# Designing an antibody against a Streptomycetaceae DUF6193 protein

The target is a DUF6193 family natural product biosynthesis protein from Streptomycetaceae. The site considered here consists mostly of strands and loops, with a mix of aromatic, aliphatic, polar and charged side chains.

Target sequence: MTIDGMDGERDREWRAALGAWRPPHKAGDWASPAMWRLLQLAVDEPVLRALFPWTSMNELHVSTTGDFRDYRSESFPAISASASGFVVMAHPWGLEHVVLETSDPVAALACMVRLMEDRLPAP

Starting antibody Fv: VH: EVQLVESGAEVKKPGASVKVSCKASGYTFTRYPITWVRQAPGQGLEWMGWIYAYLGVTNYAQRLQGRVTMTTDTSTSTAYMELRSLRSDDTAVYYCARIAKDDDVPPGIYFDPWGQGTLVTVSS VL: DIQMTQSPSSLSASVGDRVTITCRASQSIYPFLNWYQQKPGKAPKLLISAATTLQSGVPSRFSGSGSGTDFTLTISSLQPDDFATYYCQQALGQDFTFGQGTKLEIK

Predicted complex (target, then binder):
């Protein structure tokens, strides 16, 4: 792997995120099946694949860096996943700015990508 | 000012249930999860679970699964924790806390503020 | 579950001493670690979030360091108000777990 060093690091983080949510899931787990389904689609989305994923509780986040010291410079959209569906928020833990609620993870990811394109620097 | 105020101390017999309340003020209740943490006398902090009122979802600590129920009443900004089938080793102070975050940077997720704690004593 | 192991479990020190308390996670938690202080009969108080971020109103003699699996809380010069129990907490996983605590006592 390794067009450059960042590609290798991103691949590792995507594998780690997928591994963290991979079945089997414990009985009564309301979030893990939805998070797993979302991540399987997210890893193939070109805009998100070029970013570093991370998860907390039942939310999928992305960052331009794998270095935690730089995380504070970003306010990217996030997706909350559960058995009740997917909630796209304008920023992490941002229930004051819900952009979309949907049962369709493809629609949620498409919404997240559109929000990301307004926030990423131009090539 | 963000505040969490818990219900008063309780004395219960083994086999009973207890329901502790946690009334929130000073912020939009549904925007942040409420978590519960207990502390047996002389012991450390044990995370019990959280409830996220906006999503209507809960996540419970595995060892309490089946005995704990967390609910909210959004009209009164109040969270509840019910622990059933009480045993003497459930004697503890029960804290509620808000799961909060730094506004613009995801790494700053933490418990702040905390309620004052509710002593639940289980004795025969 | 992500397990958090604190060391030492208790520590005796004098006013003016430099004290370090360590916390180890069973897997990488990046910087997603918090430190809390608790005094008898009181709720825990947040000191440090994200491994290094000092909370408003917390004296500058407190500092946090580390990333990945190994984290340290340092008190550069102990004051009487600092004798308490300290807890680390991981904030990465779905199950927010605490270290077992470090009781800091006056020598």
């Amino acid at each position: 792997m390794t067009i450059d060093g960042m590609d290798g690091e991103r691949d590792r983080e995507w594998r780690a995120a997928l591994g963290a949510w991979r079945p089997p899931h414990k009985a009564g787990d309301w979030a893990s099946p939805a998070m797993w389904r979302l991540l399987q689609l997210a890893v193939d989305e070109p805009v998100l694949r070029a970013l570093f994923p991370w998860t907390s509780m039942n939310e999928l986040h992305v960052s331009t860096t794998g270095d935690f010291r730089d995380y504070r410079s970003e306010s990217f959209p996030a997706i909350s996943a559960s058995a009740s569906g997917f909630v796209v928020m304008a920023h992490p833990w941002g229930l004051e700015h819900v952009v979309l609620e949907t049962s369709d993870p493809v629609a949620a990811l498409a919404c997240m990508v559109r929000l990301m394109e307004d926030r990423l620097p131009a090539p | 000012e963000v505040q969490l105020v818990e219900s008063g101390a309780e004395v219960k017999k083994p086999g009973a249930s207890v329901k502790v309340s946690c009334k929130a003020s000073g912020y939009t209740f549904t925007r942040y999860p409420i978590t519960w943490v207990r502390q047996a006398p002389g012991q450390g902090l044990e995370w019990m679970g959280w409830i996220y009122a906006y999503l209507g979802v809960t996540n419970y600590a595995q060892r309490l699964q089946g005995r704990v129920t967390m609910t909210t009443d959004t009209s009164t900004s109040t969270a509840y924790m019910e622990l059933r089938s009480l045993r003497s080793d459930d004697t503890a102070v029960y804290y509620c806390a808000r799961i909060a975050k730094d506004d613009d940077v995801p790494p700053g997720i933490y418990f702040d503020p905390w309620g004052q704690g509710t002593l639940v004593t289980v004795s025969s | 579950d992500i397990q958090m192991t604190q060391s030492p479990s208790s520590l005796s020190a004098s006013v003016g001493d430099r004290v370090t308390i360590t916390c180890r996670a069973s897997q990488s938690i990046y910087p997603f670690l918090n430190w809390y202080q608790q005094k008898p009969g009181k709720a825990p108080k947040l000191l440090i979030s994200a491994a290094t971020t000092l909370q408003s109103g917390v004296p500058s003699r407190f500092s946090g360091s580390g990333s990945g699996t190994d984290f340290t809380l340092t008190i550069s010069s102990l004051q009487p108000d600092d004798f308490a129990t300290y807890y680390c907490q991981q904030a990465l996983g779905q199950d927010f777990t605490f270290g077992q605590g470090t009781k800091l006592e006056i020598k």

Residues are numbered sequentially along each chain, not by an antibody convention. Every structure and outcome here is a computed prediction, and none comes from an experiment.

1. Problem: What does editing heavy-chain isoleucine 99 to valine do? Solution: Predicted binding is essentially unchanged, so the starting design remains the running best. The edit removes one carbon from a CDR-H3 side chain, but neither design can be placed reliably on the target, leaving no contacts to compare.

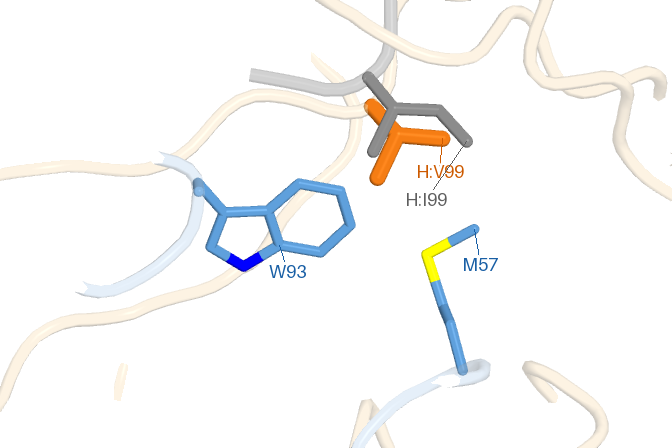
Heavy-chain isoleucine 99 to valine, with the old side chain in gray, the new one in orange, and target Met57 and Trp93 in blue. Only one of the repeated predictions is pictured each time, with dashes for its possible hydrogen bonds; the text goes by what most predictions agree on, which may be fewer bonds.

2. Problem: How does heavy-chain valine 105 to alanine fare with light-chain glycine 93 to proline? Solution: The mutant scores below the running best and is dropped. Alanine trims CDR-H3 and proline restricts the CDR-L3 backbone, but without a dependable model of the complex, the cause is unclear.

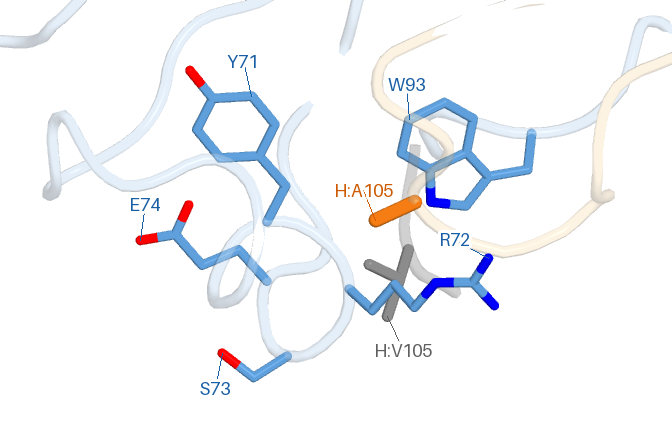
Heavy-chain valine 105 to alanine, with target Tyr71, Arg72 and Trp93.

3. Problem: What follows from heavy-chain tyrosine 54 to glycine and lysine 101 to valine? Solution: Predicted affinity falls, and the starting design stays. CDR-H2 loses an aromatic ring and CDR-H3 a positive charge. Placement remains uncertain, so no particular contact can be blamed.

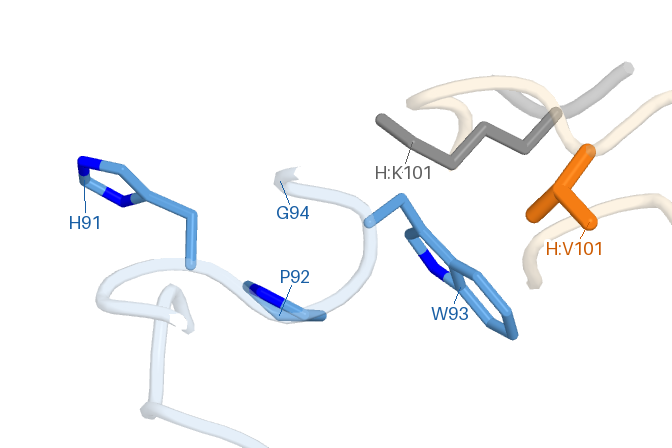
Heavy-chain lysine 101 to valine, with target His91, Pro92 and Trp93.

4. Problem: What happens on changing light-chain alanine 91 to asparagine? Solution: Predicted binding is improved, and this mutant becomes the running best. The antibody now has a credible position on the target, although the new CDR-L3 asparagine only grazes target Ser56. So faint a contact hardly explains the gain; an effect on loop shape is possible.

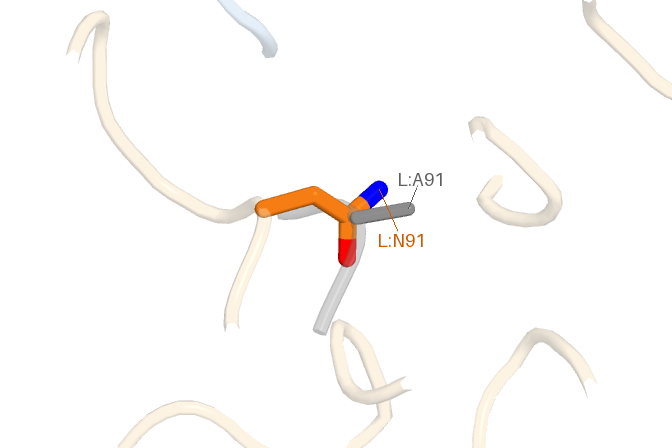
Light-chain alanine 91 to asparagine, with no target residue near enough to show.

5. Problem: What comes of heavy-chain aspartate 104 to glycine plus light-chain glutamine 94 to proline? Solution: The pair is inferior by the score and is discarded. In the running best, heavy-chain Asp104 forms a salt bridge with target Arg72, while light-chain Gln94 rests against target Trp21 and hydrogen-bonds to Ser32. Neither replacement offers those polar groups, which may be why the placement becomes uncertain.

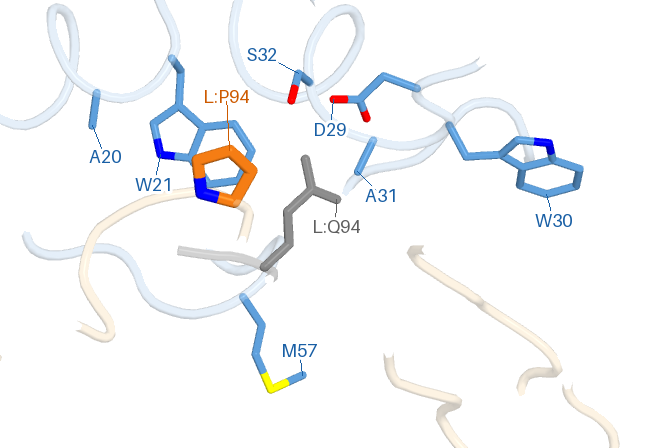
Light-chain glutamine 94 to proline, with target Trp21, Asp29 and Ser32.

6. Problem: How does the design respond to heavy-chain isoleucine 109 to alanine? Solution: Predicted binding is reduced, so isoleucine stays. This CDR-H3 residue lies against target Trp93, and with alanine the complex is no longer well defined. A methyl group is probably too small to cover the indole ring.

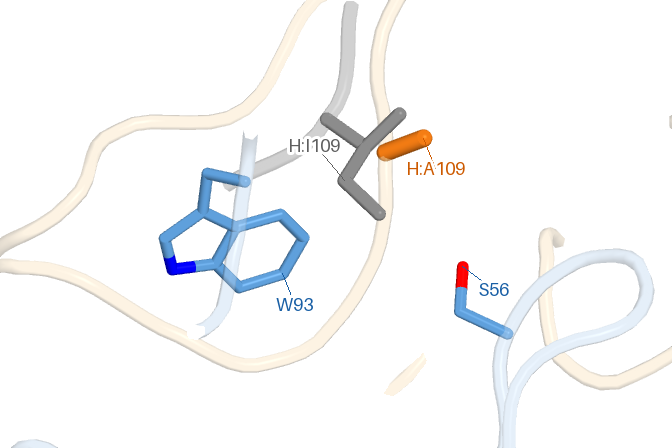
Heavy-chain isoleucine 109 to alanine, with target Ser56 and Trp93.

7. Problem: What about light-chain glutamine 94 to tyrosine and phenylalanine 96 to tyrosine? Solution: This mutant scores far below the running best and is set aside. Gln94 meets target Trp21 and Ser32, and Phe96 presses on target Met57, whereas the mutant has no reliable placement. Crowding at 94 or a hydroxyl beside the nonpolar methionine could be responsible.

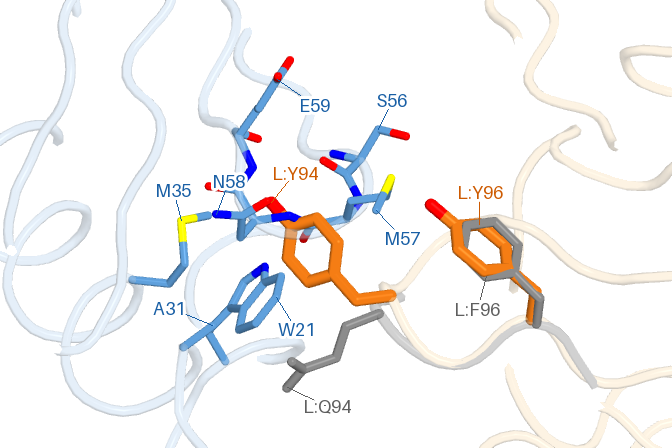
Light-chain glutamine 94 to tyrosine and phenylalanine 96 to tyrosine, overlaid on the earlier design's pose, with target Trp21 and Met57.

8. Problem: Where do heavy-chain tyrosine 54 to phenylalanine and aspartate 104 to threonine lead? Solution: Predicted affinity falls sharply, and neither edit is kept. Tyr54 sits against target Leu95 and Val98, and Asp104 pairs with target Arg72; the mutant's contacts cannot be assigned. Both mutants lacking Asp104 lose ground, hinting that its charge matters at this stage, but each carries another edit.

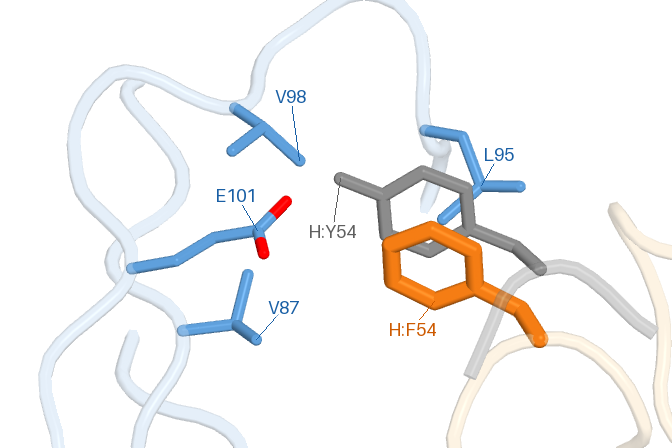
Heavy-chain tyrosine 54 to phenylalanine, with target Val87, Leu95, Val98 and Glu101.

9. Problem: What follows from heavy-chain leucine 55 to phenylalanine and lysine 101 to tyrosine? Solution: Predicted affinity rises sharply, making this the running best. Leu55 only brushes target Asn58, Ser80 and Val87, but Phe55 settles against target Trp30, Asn58, Ser80, Ser82 and Leu95. Tyr101 keeps the lysine's packing with target Trp93 and adds a hydrogen bond to its backbone. Elsewhere, heavy-chain Arg31 gains contact with target Leu95 and Glu96, and heavy-chain Pro106 with target Pro92. The rings seem to fill the surface more completely, though their contributions cannot be separated.

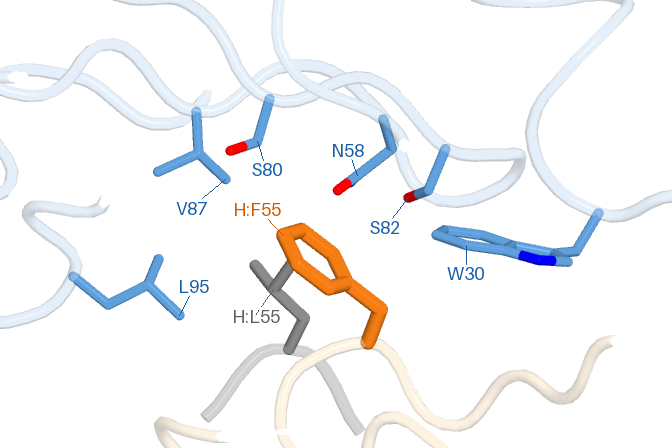
Heavy-chain leucine 55 to phenylalanine, with target Trp30, Asn58, Ser80 and Leu95.

10. Problem: How do heavy-chain arginine 31 to serine and threonine 58 to isoleucine fare? Solution: The mutant scores about level with the running best, which stays. In CDR-H1, serine merely skims target Leu95 and Glu96, where arginine packs. Position 58 trades a faint contact with target Trp30 for one with Gly28, and heavy-chain Phe55 leaves target Ser82. These contacts appear to count for little.

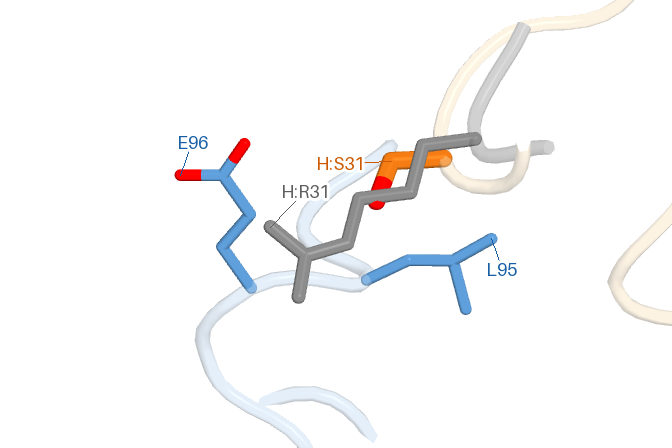
Heavy-chain arginine 31 to serine, with target Leu95 and Glu96.

11. Problem: What does light-chain phenylalanine 32 to aspartate do? Solution: Predicted binding is reduced, and phenylalanine is retained. Its CDR-L1 ring lies against target Trp54, whereas aspartate finds no lasting partner. Heavy-chain Pro106 also loses its backbone hydrogen bond to target Trp93. A short, charged group is probably a poor match for this aromatic surface.

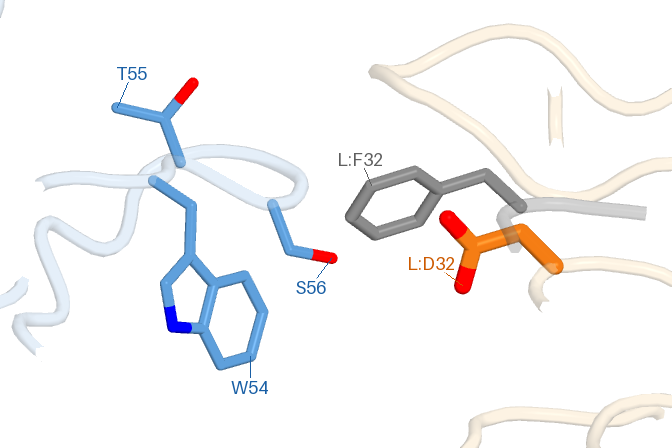
Light-chain phenylalanine 32 to aspartate, with target Trp54, Thr55 and Ser56.

12. Problem: What comes of heavy-chain tyrosine 52 to arginine with light-chain glutamine 94 to glutamate? Solution: The mutant is superior by the score and takes over as the running best. Tyr52 packs against target Met57 and Leu95; Arg52 instead hydrogen-bonds to target Asn58, lies along Trp93 and forms a salt bridge with Glu59. Light-chain Glu94 exchanges target Trp21 and Ser32 for a salt bridge with Lys26, albeit near the like-charged Asp29. Together, the charge pairs plausibly outweigh that repulsion and the loss of heavy-chain Tyr101's hydrogen bond and Phe55's contact with target Ser82.

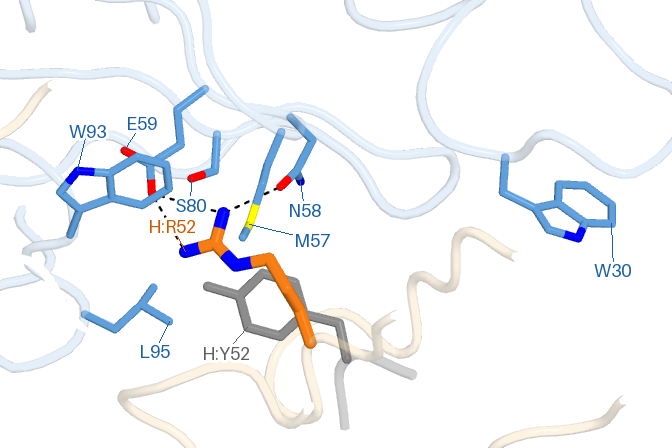
Heavy-chain tyrosine 52 to arginine, with target Asn58, Glu59 and Trp93.

13. Problem: What is the effect of heavy-chain isoleucine 109 to valine? Solution: Predicted affinity falls, so the edit is dropped. Isoleucine reaches target Met57 and Trp93, but valine reaches only Trp93. Heavy-chain Pro106 also loses its packing with target Pro92 and its backbone hydrogen bond to Trp93. Heavy-chain Tyr101 regains its hydrogen bond and light-chain Glu94 meets target Trp21, apparently without making up the difference.

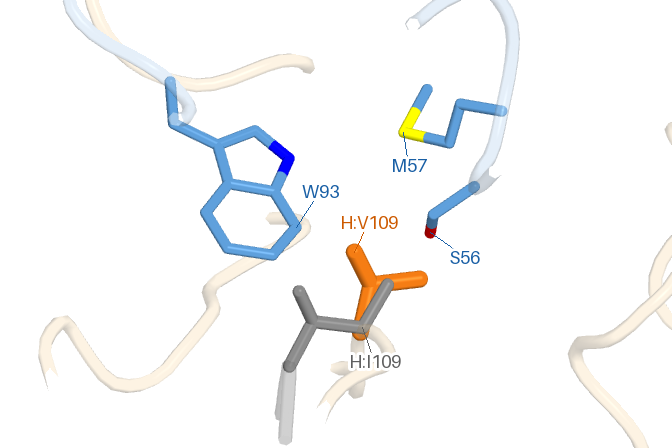
Heavy-chain isoleucine 109 to valine, with target Ser56, Met57 and Trp93.

14. Problem: How does heavy-chain arginine 31 to asparagine compare? Solution: Predicted binding is about the same, and the running best stands. Packing shifts from target Glu96 to Leu95. Along with the earlier serine mutant, this suggests a tolerant position.

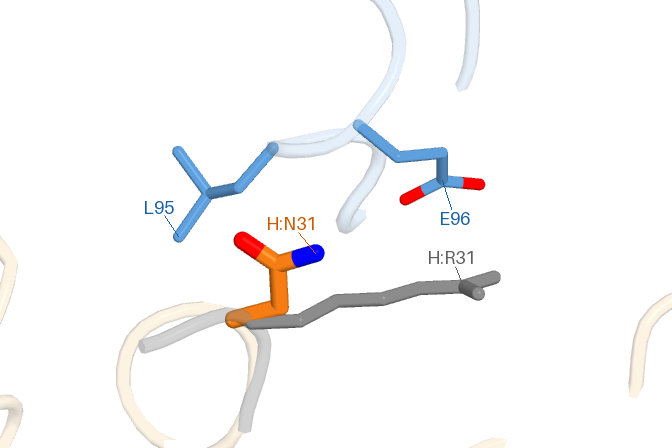
Heavy-chain arginine 31 to asparagine, with target Leu95 and Glu96.

15. Problem: What happens with heavy-chain glycine 108 to alanine and light-chain asparagine 91 to threonine? Solution: Predicted affinity holds roughly steady, and neither edit is adopted. Neither original residue touches the target consistently, nor does Ala108, while Thr91 just reaches target Ser56. This peripheral role may explain the tolerance, even though heavy-chain Pro106 loses contact with target Trp54.

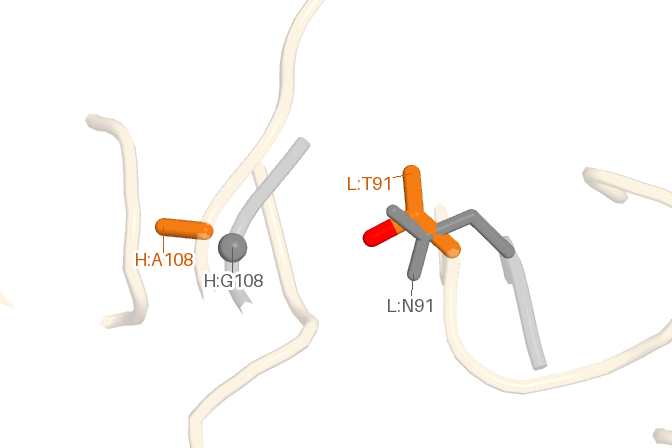
Light-chain asparagine 91 to threonine and heavy-chain glycine 108 to alanine, with no target residue near enough to show.

16. Problem: What about heavy-chain glycine 108 to alanine with isoleucine 109 to valine? Solution: The mutant scores below the running best and is not kept. Position 108 still has no stable target contact, Val109 keeps target Trp93 but loses Met57, and heavy-chain Pro106 leaves target Trp54. New packing of heavy-chain Gln62 with target Lys26, and light-chain Glu94 with target Trp21, does not compensate. Valine is the likelier cause, since it also lowers predicted affinity alone.

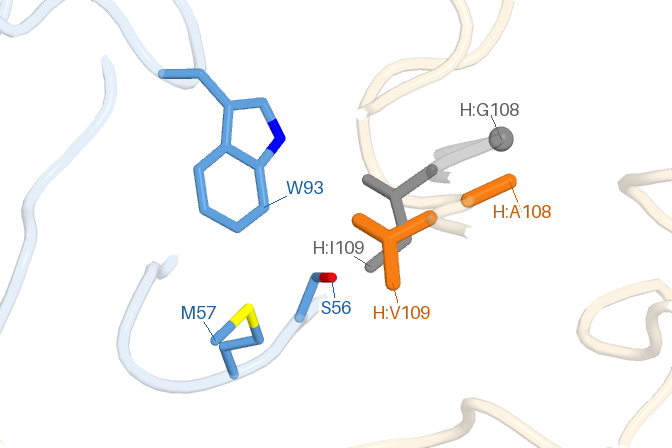
Heavy-chain isoleucine 109 to valine and glycine 108 to alanine, with target Ser56, Met57 and Trp93.

The best design overall is mutant 12, which scores far above the start and has an interface predicted with moderate confidence. It carries heavy-chain Arg52, Phe55 and Tyr101, plus light-chain Asn91 and Glu94.

Final sequence: VH: EVQLVESGAEVKKPGASVKVSCKASGYTFTRYPITWVRQAPGQGLEWMGWIRAYFGVTNYAQRLQGRVTMTTDTSTSTAYMELRSLRSDDTAVYYCARIAYDDDVPPGIYFDPWGQGTLVTVSS VL: DIQMTQSPSSLSASVGDRVTITCRASQSIYPFLNWYQQKPGKAPKLLISAATTLQSGVPSRFSGSGSGTDFTLTISSLQPDDFATYYCQQNLGEDFTFGQGTKLEIK

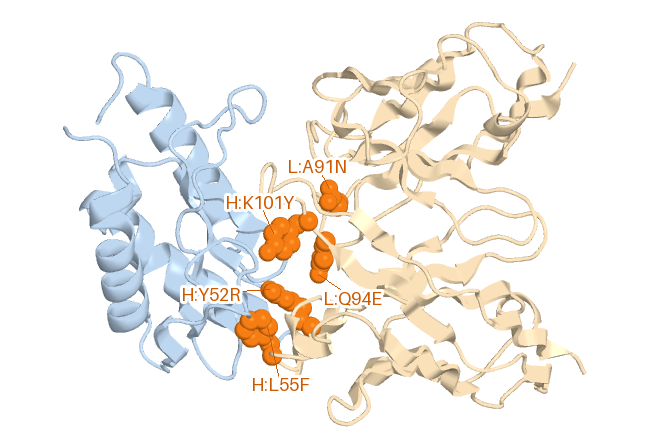
The final complex, with the target in pale blue, the antibody in pale orange, and side chains that differ from the start as orange spheres.

For this target, the predictions favor generous nonpolar cover of its Met57 and Trp93. Heavy-chain Ile109 spans both, and heavy-chain Pro33, Trp50 and Ile99 join light-chain Phe96 around the methionine. Heavy-chain Pro106 and Pro107 lie against target Trp54 and Tyr71. Aromatic rings at heavy-chain 55 and 101, facing target Leu95 and Trp93 respectively, are favored as a pair, and heavy-chain Tyr54 adds a hydrogen bond to target Glu101.

The predictions also favor complementary charges, again tested only together: arginine at heavy-chain 52 for target Glu59, and glutamate at light-chain 94 for target Lys26. A small polar residue appears to suit light-chain 91, while heavy-chain 31 tolerates change.

They argue most clearly against shortening heavy-chain Ile109 or replacing light-chain Phe32 with aspartate. Paired edits also suggest caution about altering heavy-chain Tyr54 or Asp104, and about putting proline at light-chain 93 or 94, or tyrosine at 94 and 96.